# Side-chain substitutions in a minibinder against a Streptomyces DUF3303 protein

The site on this target, a DUF3303 domain-containing protein from an unclassified Streptomyces, posed a problem of mixed chemistry. Nonpolar side chains from a helix and neighboring strands lay among glutamates and glutamines. A binder had to cover the former while leaving the latter with water or other hydrogen-bonding partners.

Target sequence: MRTLMTVQIDSAAGSRAVESGAMQQTLEHLVQQIEPEAAFFSPVDGLRTAFFLFDLKDPSDLPRLVEPAFRDFNARVHLTPAMNLDDLRAGMQKLGKA

Starting binder, 89 residues: SAELAEKRAILREMREMVAGFARRKRRRIRELRAKRRSPAEEAELRRAIRELRRNQIILAIRLWPGPEQQPLESLRGARARMRRWLGLD

Predicted starting complex, target first:
């Protein structure tokens, strides 16, 4: 299922993780595991924030994907189903047929 | 400083590795897109696109805080991992 993951990194823990290299390694490992179709990086509310759009195949994968971010950066993690334009068009066609 | 100069050199080397890989894969991607593809060729095309995206995202993760903020040993490790991923070692 196409999923948008937002990893919002705690300011103090994030600064320590940058200085140690742990943030970069943890994010790199996450990217290798999920192979995202898109990624974005921006400060949100003054916090380092990464956005990954990826295919979540099974909810049981979540602990191994998110636990490193909790452990290494005290992160806030959000996950939501997401649609690209093709998904939206298909959904609207289904709605019109209902 | 000498340490910062080495950090910057490592990031330049990683950027060059990603660029070289991208040049080779973009040529193959153009070839595959220009033709009717077998199932194996469809899989090859999708894999090549995923590899390009992955490499560029990983490079961006190392650029985000900048070279000054990262330990030298962490950058040396990242370079070594990238070489393995790209088949250069």
């Amino acid at each position: 299922m196409r999923t948008l993951m937002t990893v919002q990194i705690d300011s103090a823990a994030g600064s320590r993780a940058v200085e140690s290299g742990a943030m970069q390694q943890t994010l790199e490992h996450l990217v290798q595991q999920i192979e995202p179709e898109a990624a974005f990086f921006s400060p949100v509310d003054g916090l380092r924030t990464a956005f990954f759009l990826f295919d979540l195949k099974d909810p049981s994968d979540l602990p191994r994907l998110v636990e490193p971010a909790f452990r290494d950066f005290n992160a806030r993690v959000h996950l939501t189903p997401a649609m690209n334009l093709d998904d939206l068009r298909a959904g609207m066609q289904k709605l019109g047929k209902a | 400083s000498a340490e910062l100069a080495e950090k910057r050199a490592i990031l330049r080397e990683m950027r060059e590795m990603v660029a070289g890989f991208a040049r080779r894969k973009r040529r193959r991607i153009r070839e595959l897109r220009a033709k009717r593809r077998s199932p194996a060729e469809e899989a090859e095309l999708r894999r090549a696109i995923r590899e390009l995206r992955r490499n560029q995202i990983i490079l961006a993760i190392r650029l985000w805080p900048g070279p000054e903020q990262q330990p030298l040993e962490s950058l040396r490790g990242a370079r070594a991992r990238m070489r393995r991923w790209l088949g250069l070692d």

All structures and outcomes described here were predicted by computation, and none was verified by measurement.

The starting binder met the target mainly through its second helix, assisted by the following loop and third helix. Each variant was made from, and compared with, the best design up to that point, called the parent.

1. Changing arginine 62 to tyrosine gave a gain in predicted binding. On the binder's second helix, the arginine had rested against target Gln24 and formed a salt bridge with Glu28. Tyrosine lay against both and hydrogen-bonded to Glu28, suggesting that a neutral polar group suited this position better than a charge. The variant became the parent.

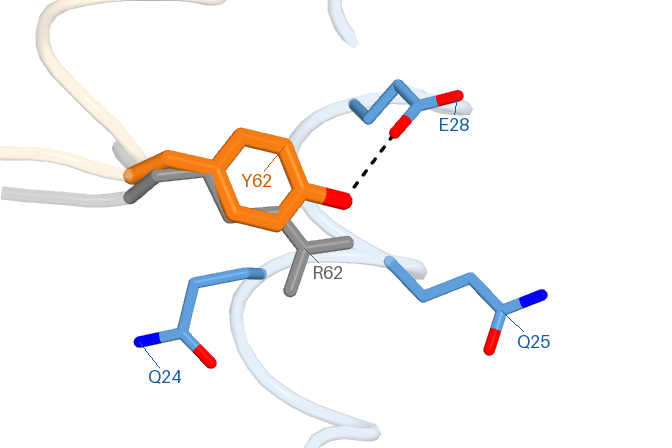
Arginine 62 to tyrosine, with the old side chain gray, the new one orange, and target Gln24, Gln25 and Glu28 blue. Each close-up shows one of several predicted models, with close polar atoms joined by dashes; the text goes by what most predictions agree on, which may be fewer bonds.

2. With arginine 54 to alanine and tyrosine 62 to leucine, the binder was predicted to hold the target far less firmly. The substitutions removed second-helix side chains that had touched target Gln32 and hydrogen-bonded to Glu28, respectively. The variant could not be placed reliably on the target, and neither substitution could be blamed alone.

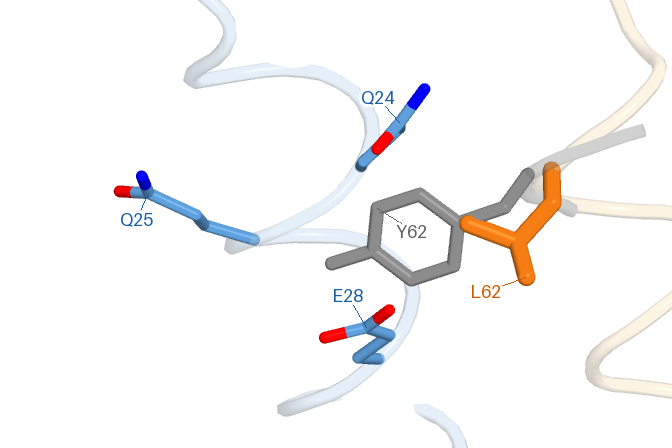
Tyrosine 62 to leucine, beside target Gln24, Gln25 and Glu28.

3. With isoleucine 61 to phenylalanine in place, modelled binding was much worse. In the middle of the interface, the isoleucine had touched target Gln24, Leu27 and Phe41. The ring kept Leu27 but exchanged the others for Val31 and Phe52. Since both side chains are hydrophobic, size or shape was the likely difficulty.

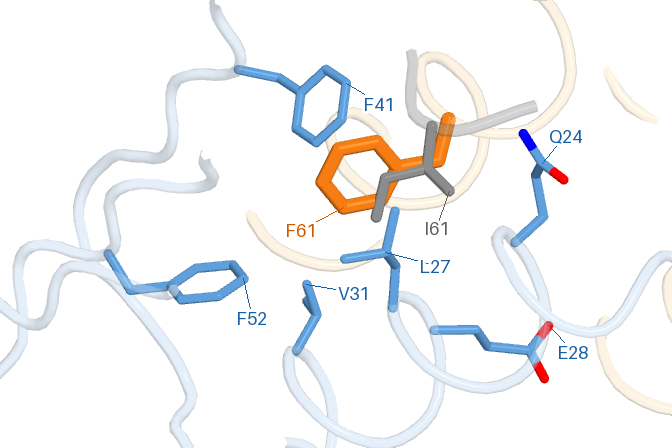
Isoleucine 61 to phenylalanine, among target Gln24, Leu27, Val31, Phe41 and Phe52.

4. Arginine 53 to glutamate, when placed in the parent, shifted predicted binding sharply for the worse. The second-helix arginine had lain against target Glu37, so reversing its charge probably introduced repulsion. No dependable bound arrangement emerged to support that explanation.

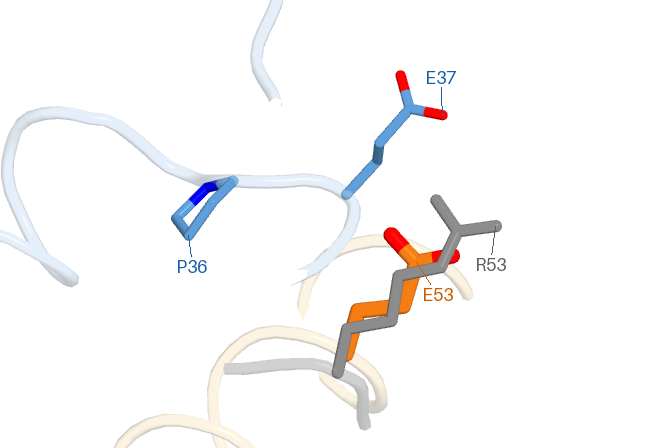
Arginine 53 to glutamate, overlaid on the parent's pose near target Pro36 and Glu37.

5. Two substitutions were made together, arginine 27 to alanine and glutamine 69 to arginine, and the computed outcome was an improvement. Position 27, on the binder's first helix, had no consistent target contact before or after. In the loop, Arg69 settled against target Val18, which glutamine had only grazed, although it also approached the like charge of target Arg48. Binder Gln70 gained a hydrogen bond to target Gln24. The two substitutions' effects could not be separated, and both were carried forward.

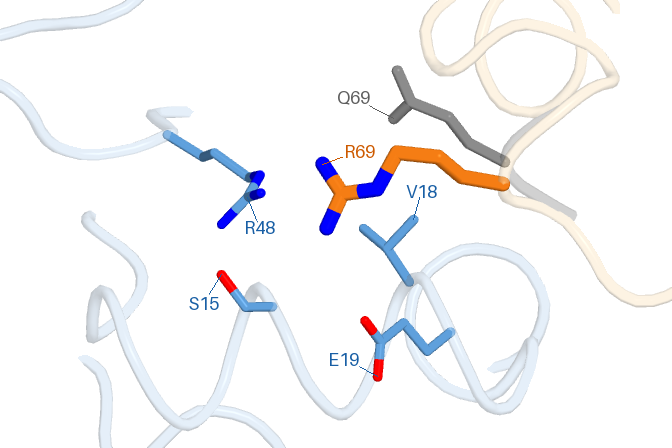
Glutamine 69 to arginine, near target Ser15, Val18, Glu19 and Arg48.

6. Arginine 54 to tyrosine with isoleucine 58 to phenylalanine was predicted to weaken binding. Tyr54 made fuller contact with target Val31 and Gln32, hydrogen-bonding to the latter. One helical turn away, however, Phe58 lost the isoleucine's contacts with those same residues and kept only target Glu28. The two rings may have competed for space, and the parent was retained.

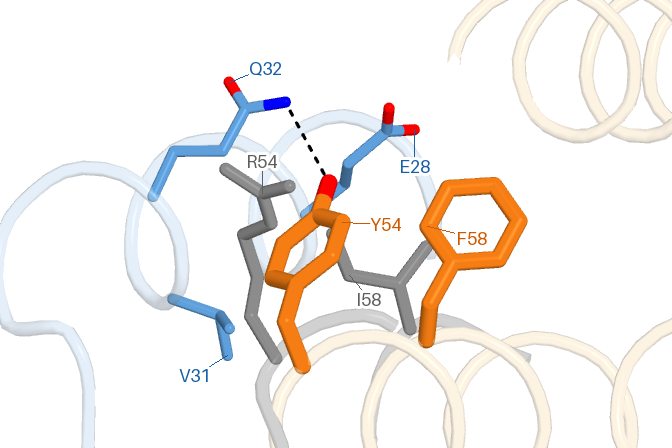
Arginine 54 to tyrosine and isoleucine 58 to phenylalanine, with target Glu28, Val31 and Gln32.

7. For the proline 65 to leucine variant, the result was a large gain in predicted binding. Proline, near the end of the second helix, had touched target Gln24, whereas leucine reached Met23 as well. Elsewhere some contacts were lost, but binder Ala60 met target Phe41, binder Trp64 met target Thr49, and binder Arg50 formed a salt bridge with target Glu35. Leucine plausibly buried more nonpolar surface and let the helix settle differently. This variant became the parent.

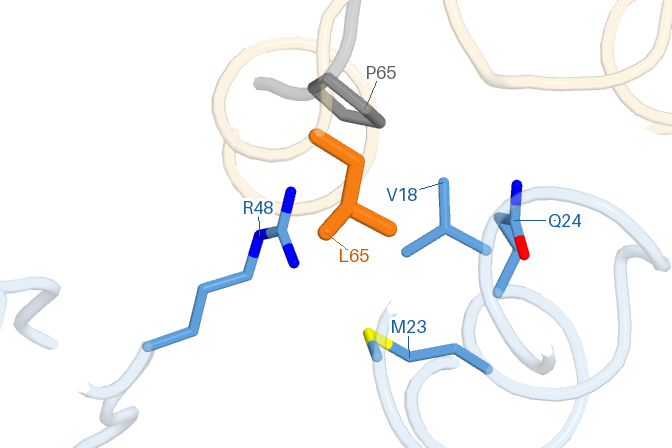
Proline 65 to leucine, with target Val18, Met23, Gln24 and Arg48.

8. With arginine 69 to methionine, the modelled binder held the target about as firmly. In the current parent, this loop arginine hydrogen-bonded to target Ser15 and formed a salt bridge with Glu19, while still lying near Arg48. Methionine simply rested against Ser15 and Glu19, so those polar bonds apparently brought little net benefit. Arginine was kept.

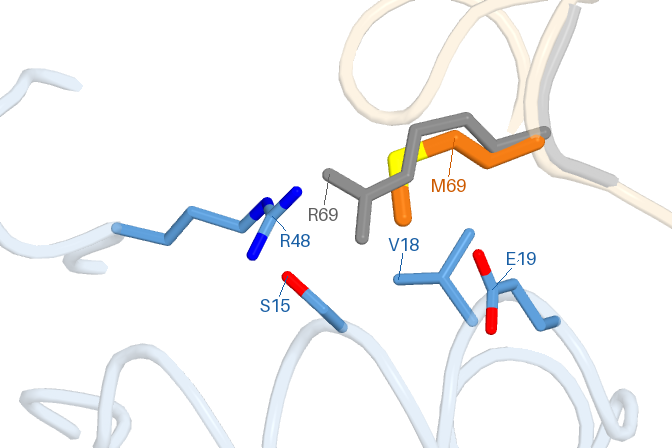
Arginine 69 to methionine, near target Ser15, Val18, Glu19 and Arg48.

9. With arginine 69 to asparagine in place, predicted binding matched the parent's closely. The shorter side chain gave up the arginine's bonds and only brushed target Val18 and Glu19, suggesting that even close packing was dispensable here. The parent stood.

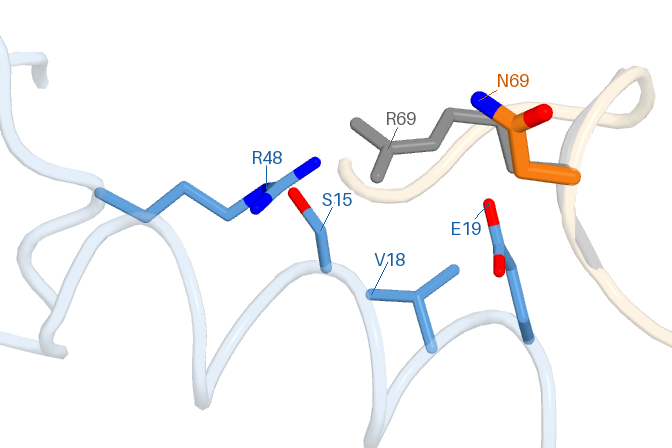
Arginine 69 to asparagine, near target Ser15, Val18, Glu19 and Arg48.

10. Proline 71 to glutamine produced a large unfavorable shift in computed binding. The loop proline had fitted against target Glu19, Ser20 and Gly21, while glutamine kept only a glancing contact with Glu19. The ring probably supplied both a compact contact surface and a restraint on the loop's shape.

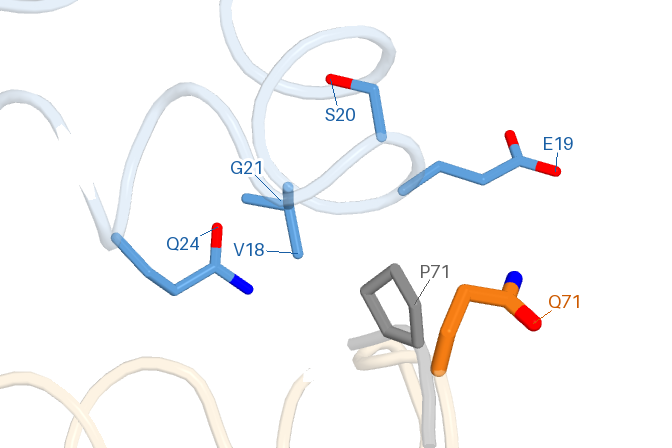
Proline 71 to glutamine, beside target Glu19, Ser20 and Gly21.

11. The substitution of arginine 69 to lysine brought essentially no change in predicted binding. Lysine preserved the positive charge but not the bonds to target Ser15 and Glu19, merely skimming Val18 and Glu19. Again those bonds seemed unnecessary, and the parent was retained.

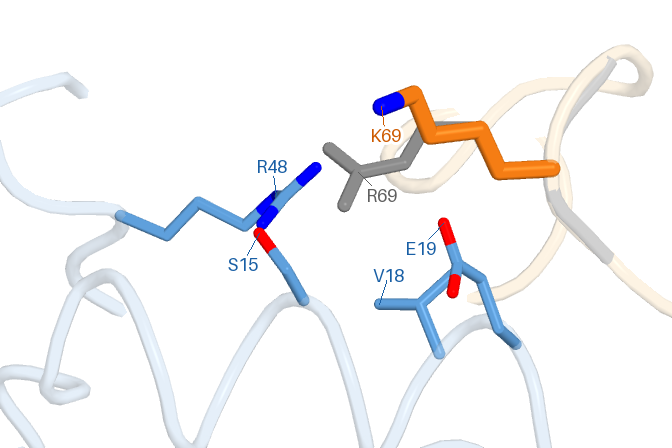
Arginine 69 to lysine, near target Ser15, Val18, Glu19 and Arg48.

12. Isoleucine 57 to tyrosine with isoleucine 61 to histidine was predicted to weaken binding greatly. On the second helix, Ile57 had nestled among target Val31, Pro36, Ala38 and Ala39, and Ile61 against target Leu27 and Phe41. Bulkier, more polar rings presumably suited this nonpolar surface poorly, but the variant's placement was too uncertain to reveal new contacts.

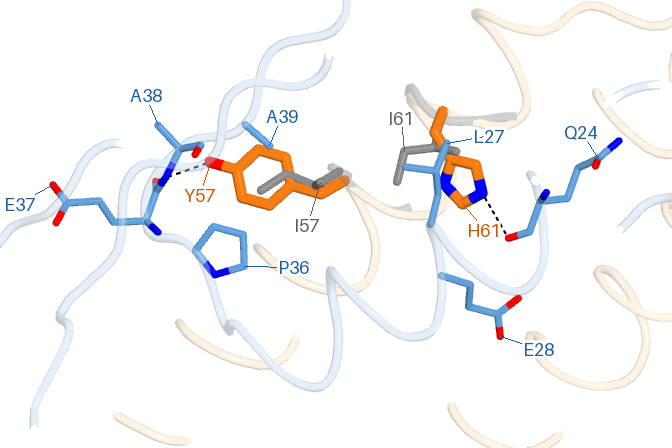
Isoleucine 57 to tyrosine and isoleucine 61 to histidine, with target Leu27, Pro36, Ala38 and Ala39.

13. For isoleucine 57 to glutamate combined with arginine 81 to asparagine, the result was a large loss in modelled binding. Of the isoleucine's partners, Glu57 kept only target Ala39. On the third helix, Asn81 lost the arginine's salt bridge to target Glu28. Placing a carboxylate on nonpolar surface and removing an ion pair could each have been costly, and their shares were unresolved.

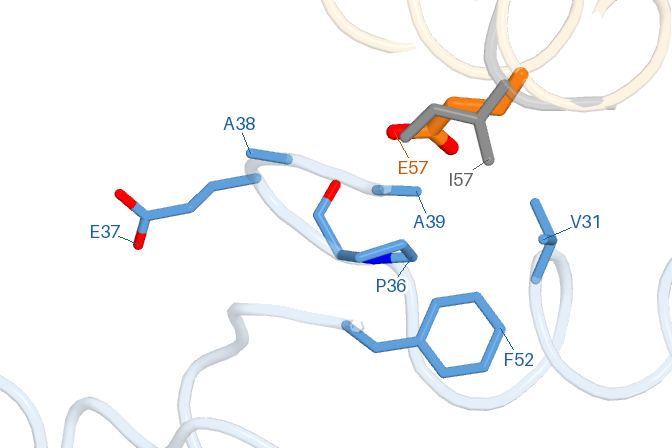
Isoleucine 57 to glutamate, among target Val31, Pro36, Ala38 and Ala39.

14. With tyrosine 62 to arginine, a reversion, the binder was predicted to hold the target less firmly. The salt bridge to target Glu28 returned in place of the hydrogen bond, but binder Ile57, Ile58 and Trp85 lost contact with target Ala38, Val31 and Glu28, respectively. The preference seen in variant 1 thus persisted in a different parent.

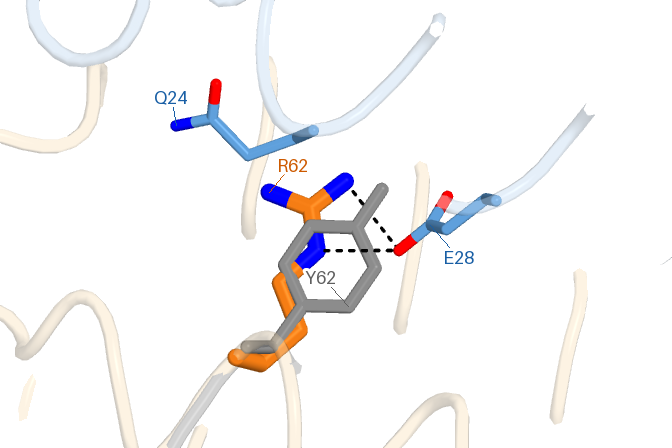
Tyrosine 62 to arginine, beside target Gln24 and Glu28.

15. With tryptophan 85 to histidine in place, computed binding was about the same. The third-helix tryptophan had leaned on target Glu28, whereas histidine hydrogen-bonded to Gln32. Binder Arg54 also gained contact with target Gln32 and a salt bridge to Glu35, which may have helped offset the lost packing. Tryptophan was kept.

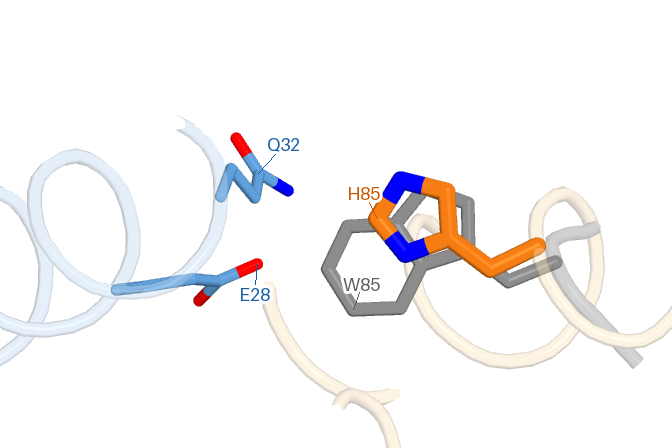
Tryptophan 85 to histidine, beside target Glu28 and Gln32.

16. Tyrosine 62 to asparagine left predicted binding roughly where it was. The hydrogen bond to target Glu28 gave way to one with Gln24, which also gained hydrogen bonds with binder Arg81 and the backbone of binder Ser74. A neutral polar side chain apparently sufficed without an aromatic ring. The parent was unchanged.

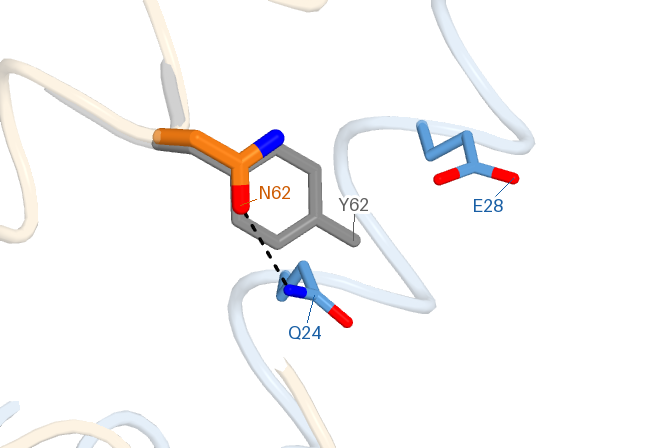
Tyrosine 62 to asparagine, beside target Gln24 and Glu28.

17. The substitution of arginine 69 to glutamate gave no appreciable change in modelled binding. Glutamate lost the bonds to target Ser15 and Glu19 and placed its negative charge near the latter. The contacts did not explain this tolerance, although a mobile, water-exposed side chain might. The parent was retained.

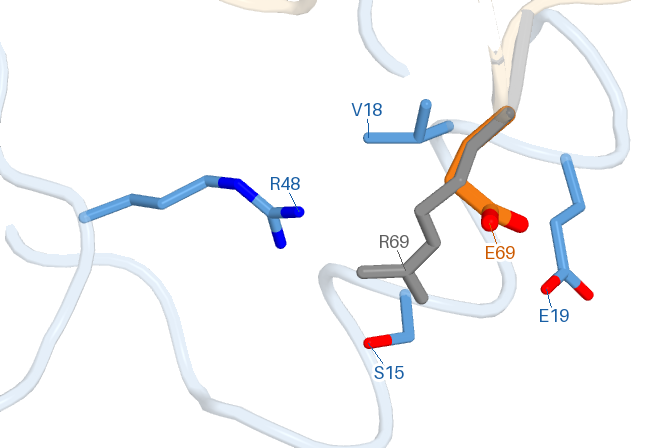
Arginine 69 to glutamate, near target Ser15, Val18, Glu19 and Arg48.

The best design overall was variant 7, predicted to bind far better than the starting binder and with a confidently modelled interface. It carried arginine 27 to alanine, arginine 62 to tyrosine, proline 65 to leucine and glutamine 69 to arginine.

Final sequence: SAELAEKRAILREMREMVAGFARRKRARIRELRAKRRSPAEEAELRRAIRELRRNQIILAIYLWLGPERQPLESLRGARARMRRWLGLD

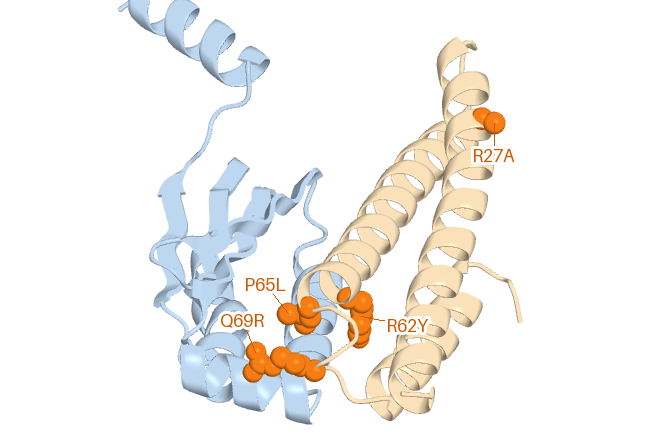
The final complex, with the target pale blue, the binder pale orange, and side chains that differ from the start as orange spheres.

The predictions favored a binder with an aliphatic face on its second helix: Ile57 and Ile58 around target Val31, Ile61 against target Leu27 and Phe41, and Leu65 reaching target Met23. Binder Trp64 covered the adjoining strands, although it was never varied. Around this core, they favored a neutral hydrogen-bonding residue at 62, either tyrosine or asparagine, and proline at 71. Binder Arg50, Arg53 and Arg81 faced target glutamates, though only Arg53 was tested alone. Position 69 accepted every replacement tried for its arginine, and position 85 accepted histidine.

The binder residues to avoid, according to the predictions, were phenylalanine at 61, glutamate at 53, arginine at 62 and glutamine at 71. Paired substitutions also argued, less directly, against crowding the helix's nonpolar face with additional rings or interrupting it with polar or charged groups.